# Designing a minibinder against a glutaredoxin-related protein

The target is a glutaredoxin-related protein from Bacteria candidate phyla.

Target sequence: MMRVIIYTTPTCRSCGVAKQFLAERGVGFTEYDISKDQKKMVELVSRTGRASVPIIEIDGDFIVGFDKHRLAKKLGLL

Starting binder sequence: SIEQARAILQIMESLLEFNFSQNPELSRRDRREIERKIAAKAREIIRKGLSKKEAAKKILEGIMKLVREAHAR

Backbone model:
């Protein structure tokens, strides 16, 4: 079973679209509010080079932003 | 290395953009001042050869301090 985490903030407009995409395809995920955790922000930006949301982690691999094609491909939905 | 320097500057730019988006009330003058000070910090971090993780930590801490100071004015 794939482990999917979506990193969000309360003000993230595109994060809702990303969550809806996953939910519509029956993909379980954990949502993590990155605005409350400076240590996690440092970790994410040091790994990805980006301090933006959403970031979607699938089994330890990061997708920065909501990219439907990359996300579907990574999840085996294509 | 040149690659390390580029990575740290990318981290700096992304963290500035993120924090400004979270603080839209900051004036243009405040943003420029914060950018100037953080750019100077980033150059020093690059000169010292610090890791990407340590750079991200120091840059984020610096941005948050400066944003807090701007709000207090």
């Amino acid at each position: 079973m794939m482990r999917v985490i979506i990193y969000t903030t309360p003000t993230c407009r595109s994060c809702g679209v990303a969550k809806q995409f996953l939910a519509e395809r029956g993909v379980g995920f954990t949502e993590y509010d990155i605005s409350k955790d400076q240590k996690k922000m440092v970790e994410l930006v040091s790994r990805t080079g980006r301090a933006s949301v959403p970031i979607i982690e699938i089994d330890g691999d990061f997708i920065v932003g909501f990219d439907k094609h990359r996300l579907a491909k990574k999840l085996g939905l294509l | 290395s040149i690659e390390q320097a580029r990575a740290i500057l990318q981290i700096m730019e992304s963290l500035l953009e993120f924090n400004f988006s979270q603080n839209p009330e900051l004036s243009r003058r405040d943003r420029r001042e914060i950018e100037r000070k953080i750019a100077a910090k980033a150059r020093e971090i690059i000169r010292k050869g610090l890791s990407k993780k340590e750079a991200a930590k120091k840059i984020l801490e610096g941005i948050m301090k400066l944003v807090r100071e701007a709000h207090a004015r």

All structures and binding outcomes described here are predicted by computation, and none has been measured.

## Step 1: L15->I + F18->Y

The starting design is the first reference, the best design so far. On binder helix 1, L15 touches target M41, V45 and A51, while F18 touches target T9, M41 and A51.

The variant ranks far worse. It has no reliably predicted binding pose, so there are no new contacts to inspect. Either isoleucine's branch near the backbone or tyrosine's added hydroxyl could be responsible.

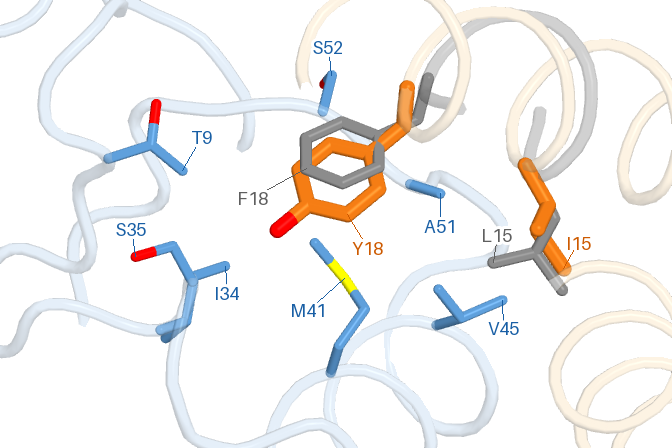
Binder changes L15->I + F18->Y near target T9, M41, V45 and A51, with old side chains gray, new ones orange and target residues blue. Here and below, any dashes link polar atoms that lie close in one sampled model; the text goes by what most predictions agree on, which may be fewer bonds.

## Step 2: L15->I + K52->R + K57->E

Binder L15 lies against target M41, V45 and A51. On helix 3, binder K52 grazes target S46, and K57 rests on target V42.

This combination ranks far better and becomes the reference. I15 touches only target V45, while R52 and E57 keep their predecessors' partners. Elsewhere, binder Q10 gains target G49 and F18 gains target I34 and S35, although Q22 loses its hydrogen bond to target T11. Better seating of helix 1 may explain the gain, but no single change can be credited. Since I15 is tolerated here, tyrosine becomes the likelier culprit in step 1.

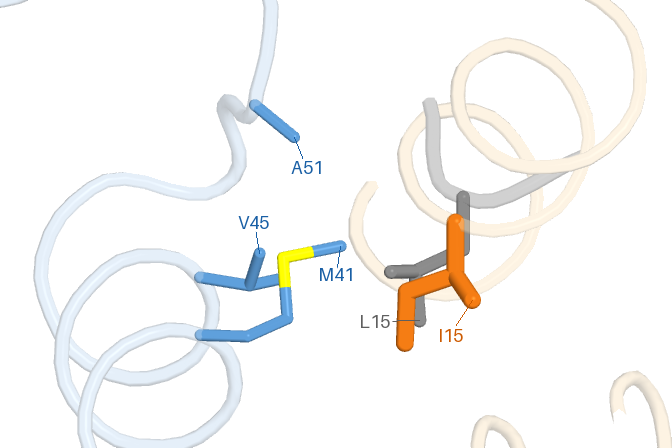
Binder change L15->I beside target M41, V45 and A51.

## Step 3: Q10->N + E57->R + L60->S

Binder Q10 touches target G49 and hydrogen-bonds to its backbone. E57 contacts target V42, and L60 contacts target Q38.

The result ranks far worse. The shorter N10 has no lasting contact, and R57 only brushes target V42. S60 hydrogen-bonds to target Q38 and binder K53 meets target S46, but these gains apparently cannot offset the loss of reach and nonpolar bulk.

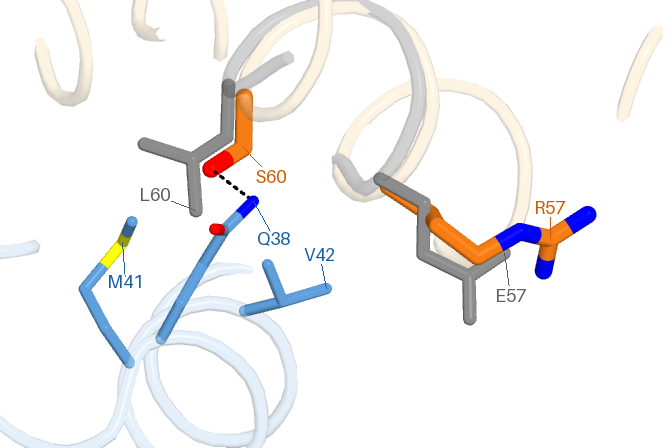
Binder changes E57->R + L60->S with target Q38, M41 and V42.

## Step 4: I15->V + E57->Q

Binder I15 sits against target V45, and E57 against target V42. The changes remove a carbon from one and the charge from the other.

Together they rank worse. Both residues keep their partners, but binder S14 moves its hydrogen bond from the backbone of target G49 to that of A51, and Q10 stops resting on target G49. Binder K53 and A56 gain target S46 and V45, respectively. The smaller valine may let the helices settle less favorably.

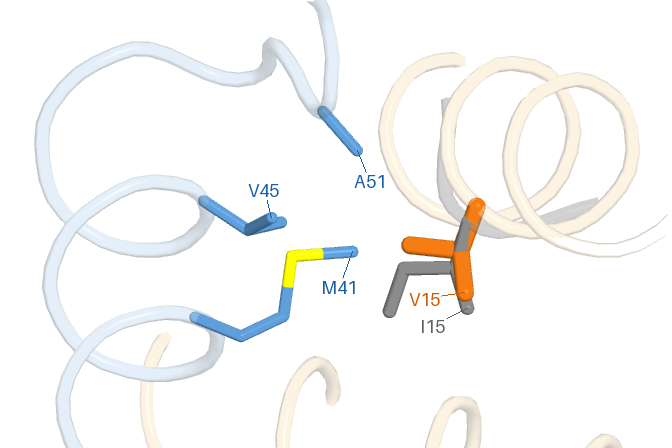
Binder change I15->V near target M41, V45 and A51.

## Step 5: K53->R + I63->V

Binder K53 lightly touches target V42 and S46. I63, farther along helix 3, has no consistent contact with the target.

The pair ranks better, and both changes enter the reference. R53 skims target V42, E43 and S46, while V63 stays out of the interface. Arginine may suit the neighborhood of the acidic target E43, but no salt bridge appears, and the contacts do not clearly explain the gain.

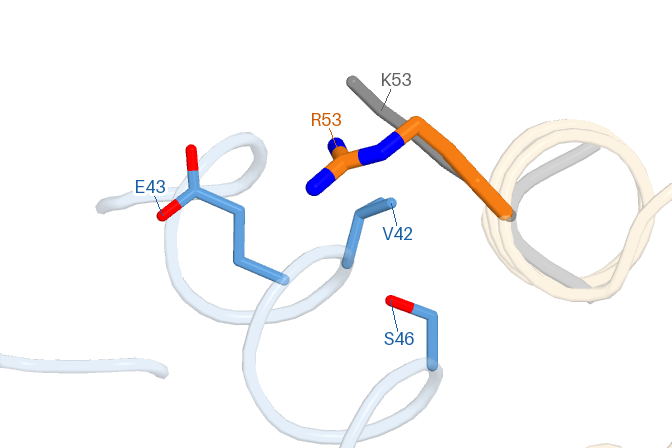
Binder change K53->R alongside target V42, E43 and S46.

## Step 6: F18->M + R53->K + L60->M

Binder F18 nestles among target T9, I34, S35, M41 and A51. R53 skims target V42, E43 and S46, and L60 now rests on target M41.

This design ranks far worse, and its placement on the target is uncertain. Flexible methionine may be a poor substitute for a flat ring that meets several residues at once, although the other two changes could contribute.

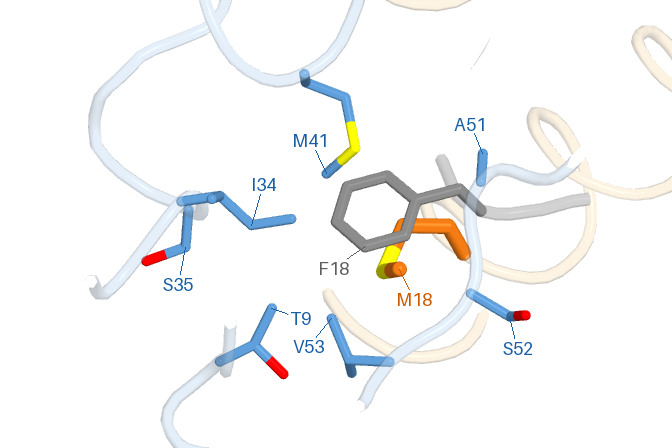
Binder change F18->M among target T9, I34, S35, M41 and A51.

## Step 7: F18->A + A56->I

Binder F18 fills the site between target M41 and the neighboring loops, while A56 just reaches target V42 and S46.

Against the reference, the variant ranks far worse. A18 touches only target A51 and S52, and I56 presses against target V42, V45 and S46. Binder S14 and I15 gain target A51, and L60 gains target V42, but helix 1 loses contacts with target G49 and R50. Extra packing on helix 3 seems unable to make up for the missing ring.

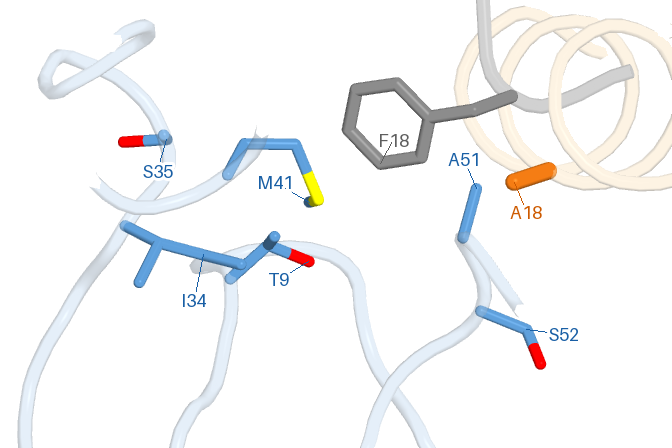
Binder change F18->A with target T9, I34, M41, A51 and S52.

## Step 8: S14->A + R53->Y

Binder S14 hydrogen-bonds to the backbone of target G49 and leans on target R50. R53 makes only glancing contact with target V42, E43 and S46.

The design ranks better and is carried forward as the reference. A14 gives up the hydrogen bond but still touches target R50. Y53 lies firmly against target V42, E43 and S46, and binder A56 settles onto target S46. The broad ring plausibly covers this target helix better than arginine does, though alanine's preference for helices may also help.

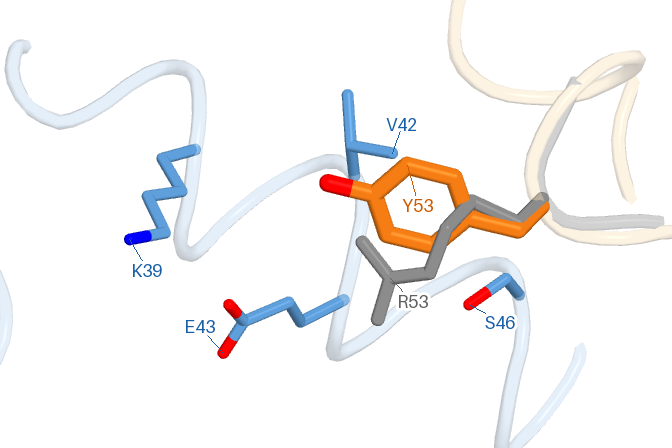
Binder change R53->Y beside target K39, V42, E43 and S46.

## Step 9: I11->V + A14->E + R52->Q

Binder I11 contacts target V45, A14 contacts target R50, and R52 grazes target S46.

These changes rank far worse. V11 keeps its partner, E14 forms a salt bridge with target R50 and a hydrogen bond to the backbone of target A51, and Q52 bonds to the backbone of target S46. However, the binder shifts, and its A56 loses target S46. The new polar interactions may come at the cost of overall fit, and polar groups must also shed water to form them.

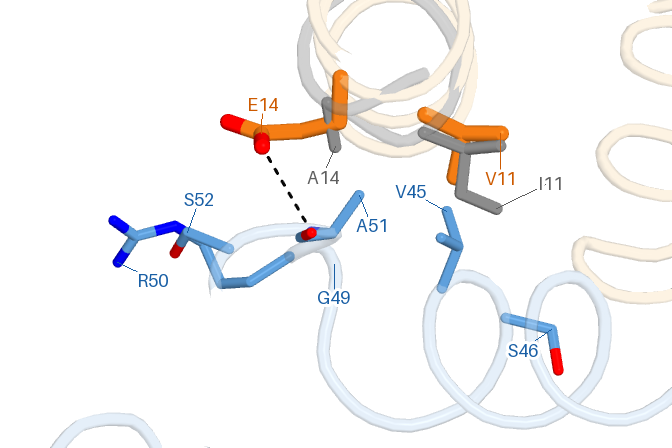
Binder changes I11->V + A14->E near target V45, R50 and A51.

## Step 10: F18->N + Y53->R

Two aromatic binder residues are replaced. F18 touches target T9, I34, S35, M41 and A51, and Y53 covers target V42, E43 and S46.

The variant ranks worse. N18 retains only target M41 and A51, R53 retains only target V42, and binder A56 loses target S46. Reduced packing is the likely cause. Binder Q22 gains hydrogen bonds to target T9 and T11, which may soften the loss.

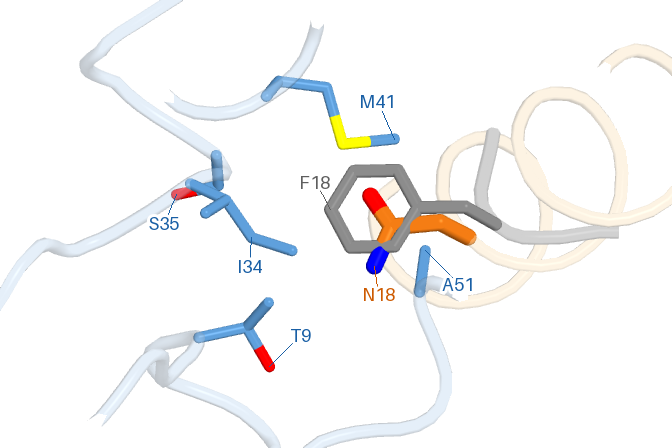
Binder change F18->N amid target T9, I34, S35, M41 and A51.

## Step 11: Q10->F + I15->Y

In the current reference, binder Q10 only brushes target G49, while I15 sits against target V45.

With both rings added, the design ranks far worse and yields no dependable pose. Tyrosine may be too bulky for a space that accommodates isoleucine or leucine, but its effect cannot be separated from that of F10.

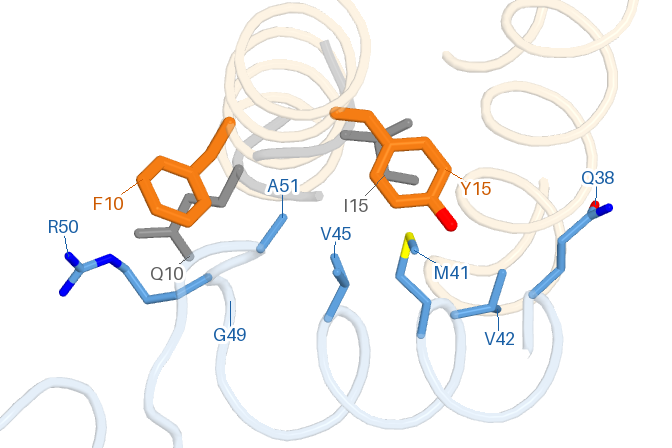
Binder changes Q10->F + I15->Y with target M41, V45 and G49.

## Step 12: Q10->L + E57->R

Binder Q10 has a light contact with target G49, and E57 lies on target V42.

The ranking is essentially unchanged, and the reference stays. Both new residues keep the same contacts, though binder Y53 loses target S46. Reversing the charge at position 57 may be tolerated because the contact with valine uses the side chain's carbon stem. This suggests that N10 or S60 mattered more than R57 in step 3.

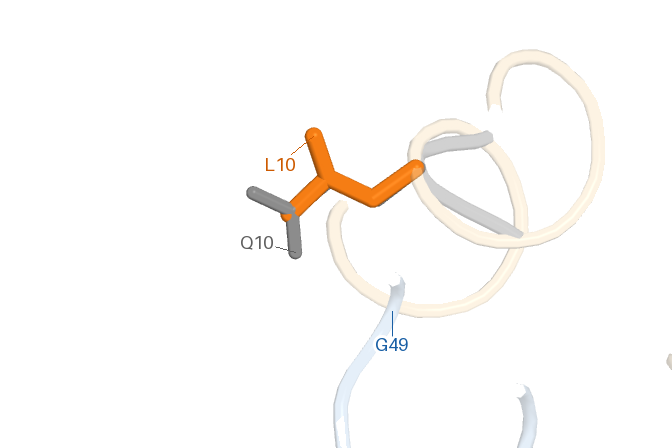
Binder change Q10->L next to target G49.

## Step 13: I11->A + Y53->M + L60->I

Binder I11 meets target V45, Y53 spans target V42, E43 and S46, and L60 meets target M41.

This set ranks worse. A11 and M53 keep only faint contact with those partners. I60 touches target Q38, M41 and V42, while binder M64 loses target Q38. Thinner packing at positions 11 and 53 probably outweighs the wider contact at 60.

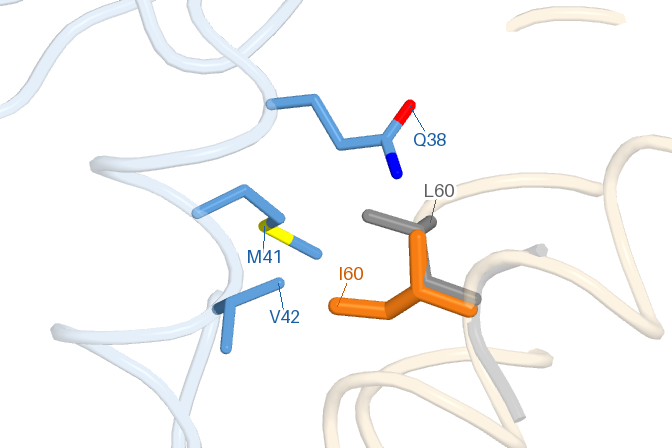
Binder change L60->I beside target Q38, M41 and V42.

## Step 14: I15->L + L60->H

Binder I15, which touches target V45, returns to leucine. L60, which touches target M41, becomes the more polar histidine.

The result ranks worse than the reference. L15 keeps target V45. H60 hydrogen-bonds to target Q38 and touches target V42 but leaves M41, and binder M64 again loses target Q38. As in step 3, a hydrogen bond from position 60 seems a poor exchange for leucine's packing, though neither step isolates it.

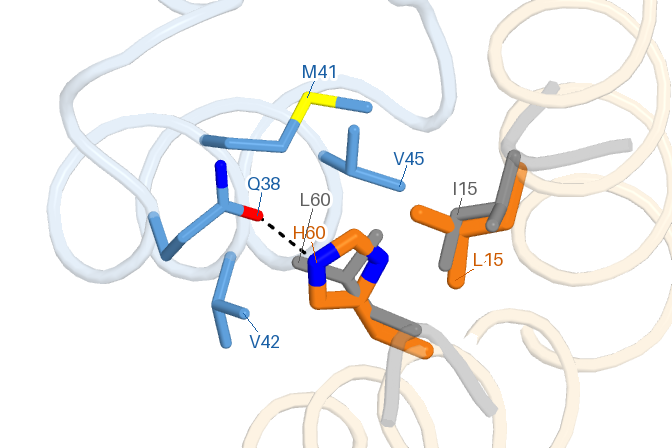
Binder changes I15->L + L60->H near target Q38, M41, V42 and V45.

## Step 15: A14->N + R52->K + E57->K

Binder A14 rests against target R50, R52 grazes target S46, and E57 contacts target V42.

The combination ranks far worse. All three keep their partners, N14 adds a hydrogen bond to the backbone of target G49, and binder Y53 loses target E43. These small differences do not explain so large a drop. Asparagine's low helix preference could matter, as could restoring the two lysines replaced in step 2.

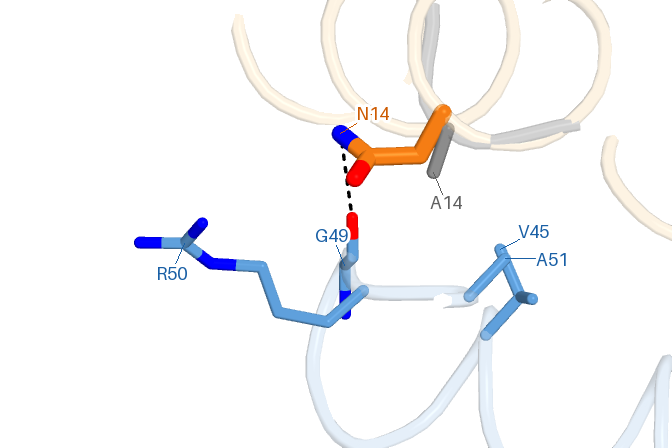
Binder change A14->N with target G49, R50 and A51.

## Step 16: A14->K + F18->W + Q22->L

Binder A14 touches target R50, F18 occupies its site beside target M41, and Q22 lightly contacts target T9, T11 and S35.

The variant ranks far worse, with no trustworthy pose. Tryptophan may overfill the site, and lysine may be repelled by target R50. Losing the polar Q22 could also contribute.

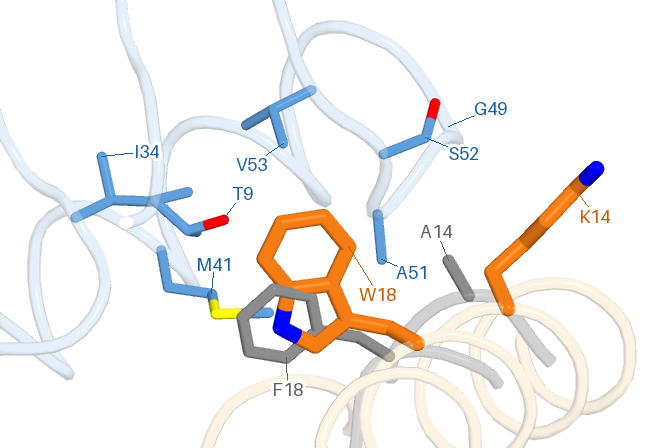
Binder changes A14->K + F18->W near target T9, I34, M41, G49 and A51.

## The best design and what the target favors

The step 8 design is the best overall and ranks far better than the start, with a confidently predicted interface. It carries S14->A + L15->I + K52->R + K53->Y + K57->E + I63->V.

Final binder sequence: SIEQARAILQIMEAILEFNFSQNPELSRRDRREIERKIAAKAREIIRKGLSRYEAAEKILEGVMKLVREAHAR

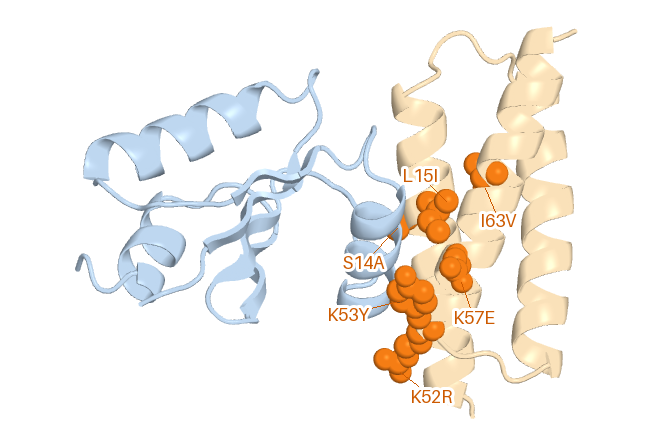
The final complex, with the target pale blue, the binder pale orange and side chains that differ from the start as orange spheres.

The predictions favor close, largely nonpolar packing from two binder helices, although each preference is inferred from changes made in groups. On helix 1, they favor F18 among target T9, I34, S35, M41 and A51, and every design that replaces it ranks worse or far worse. They also favor isoleucines at 11 and 15 against target V45, and a small alanine at 14 beside target R50.

On helix 3, the favored arrangement puts tyrosine at 53 across target V42, E43 and S46, with A56 on target S46, L60 on target M41 and M64 on target Q38. Position 57 offers a long side chain to target V42, with no clear charge requirement.

The predictions argue against resizing the ring at 18, shrinking 11 or 15, putting a ring at 15, or making 60 polar. They also discourage trading packing for a hydrogen bond or salt bridge, since designs that gain such bonds repeatedly rank worse.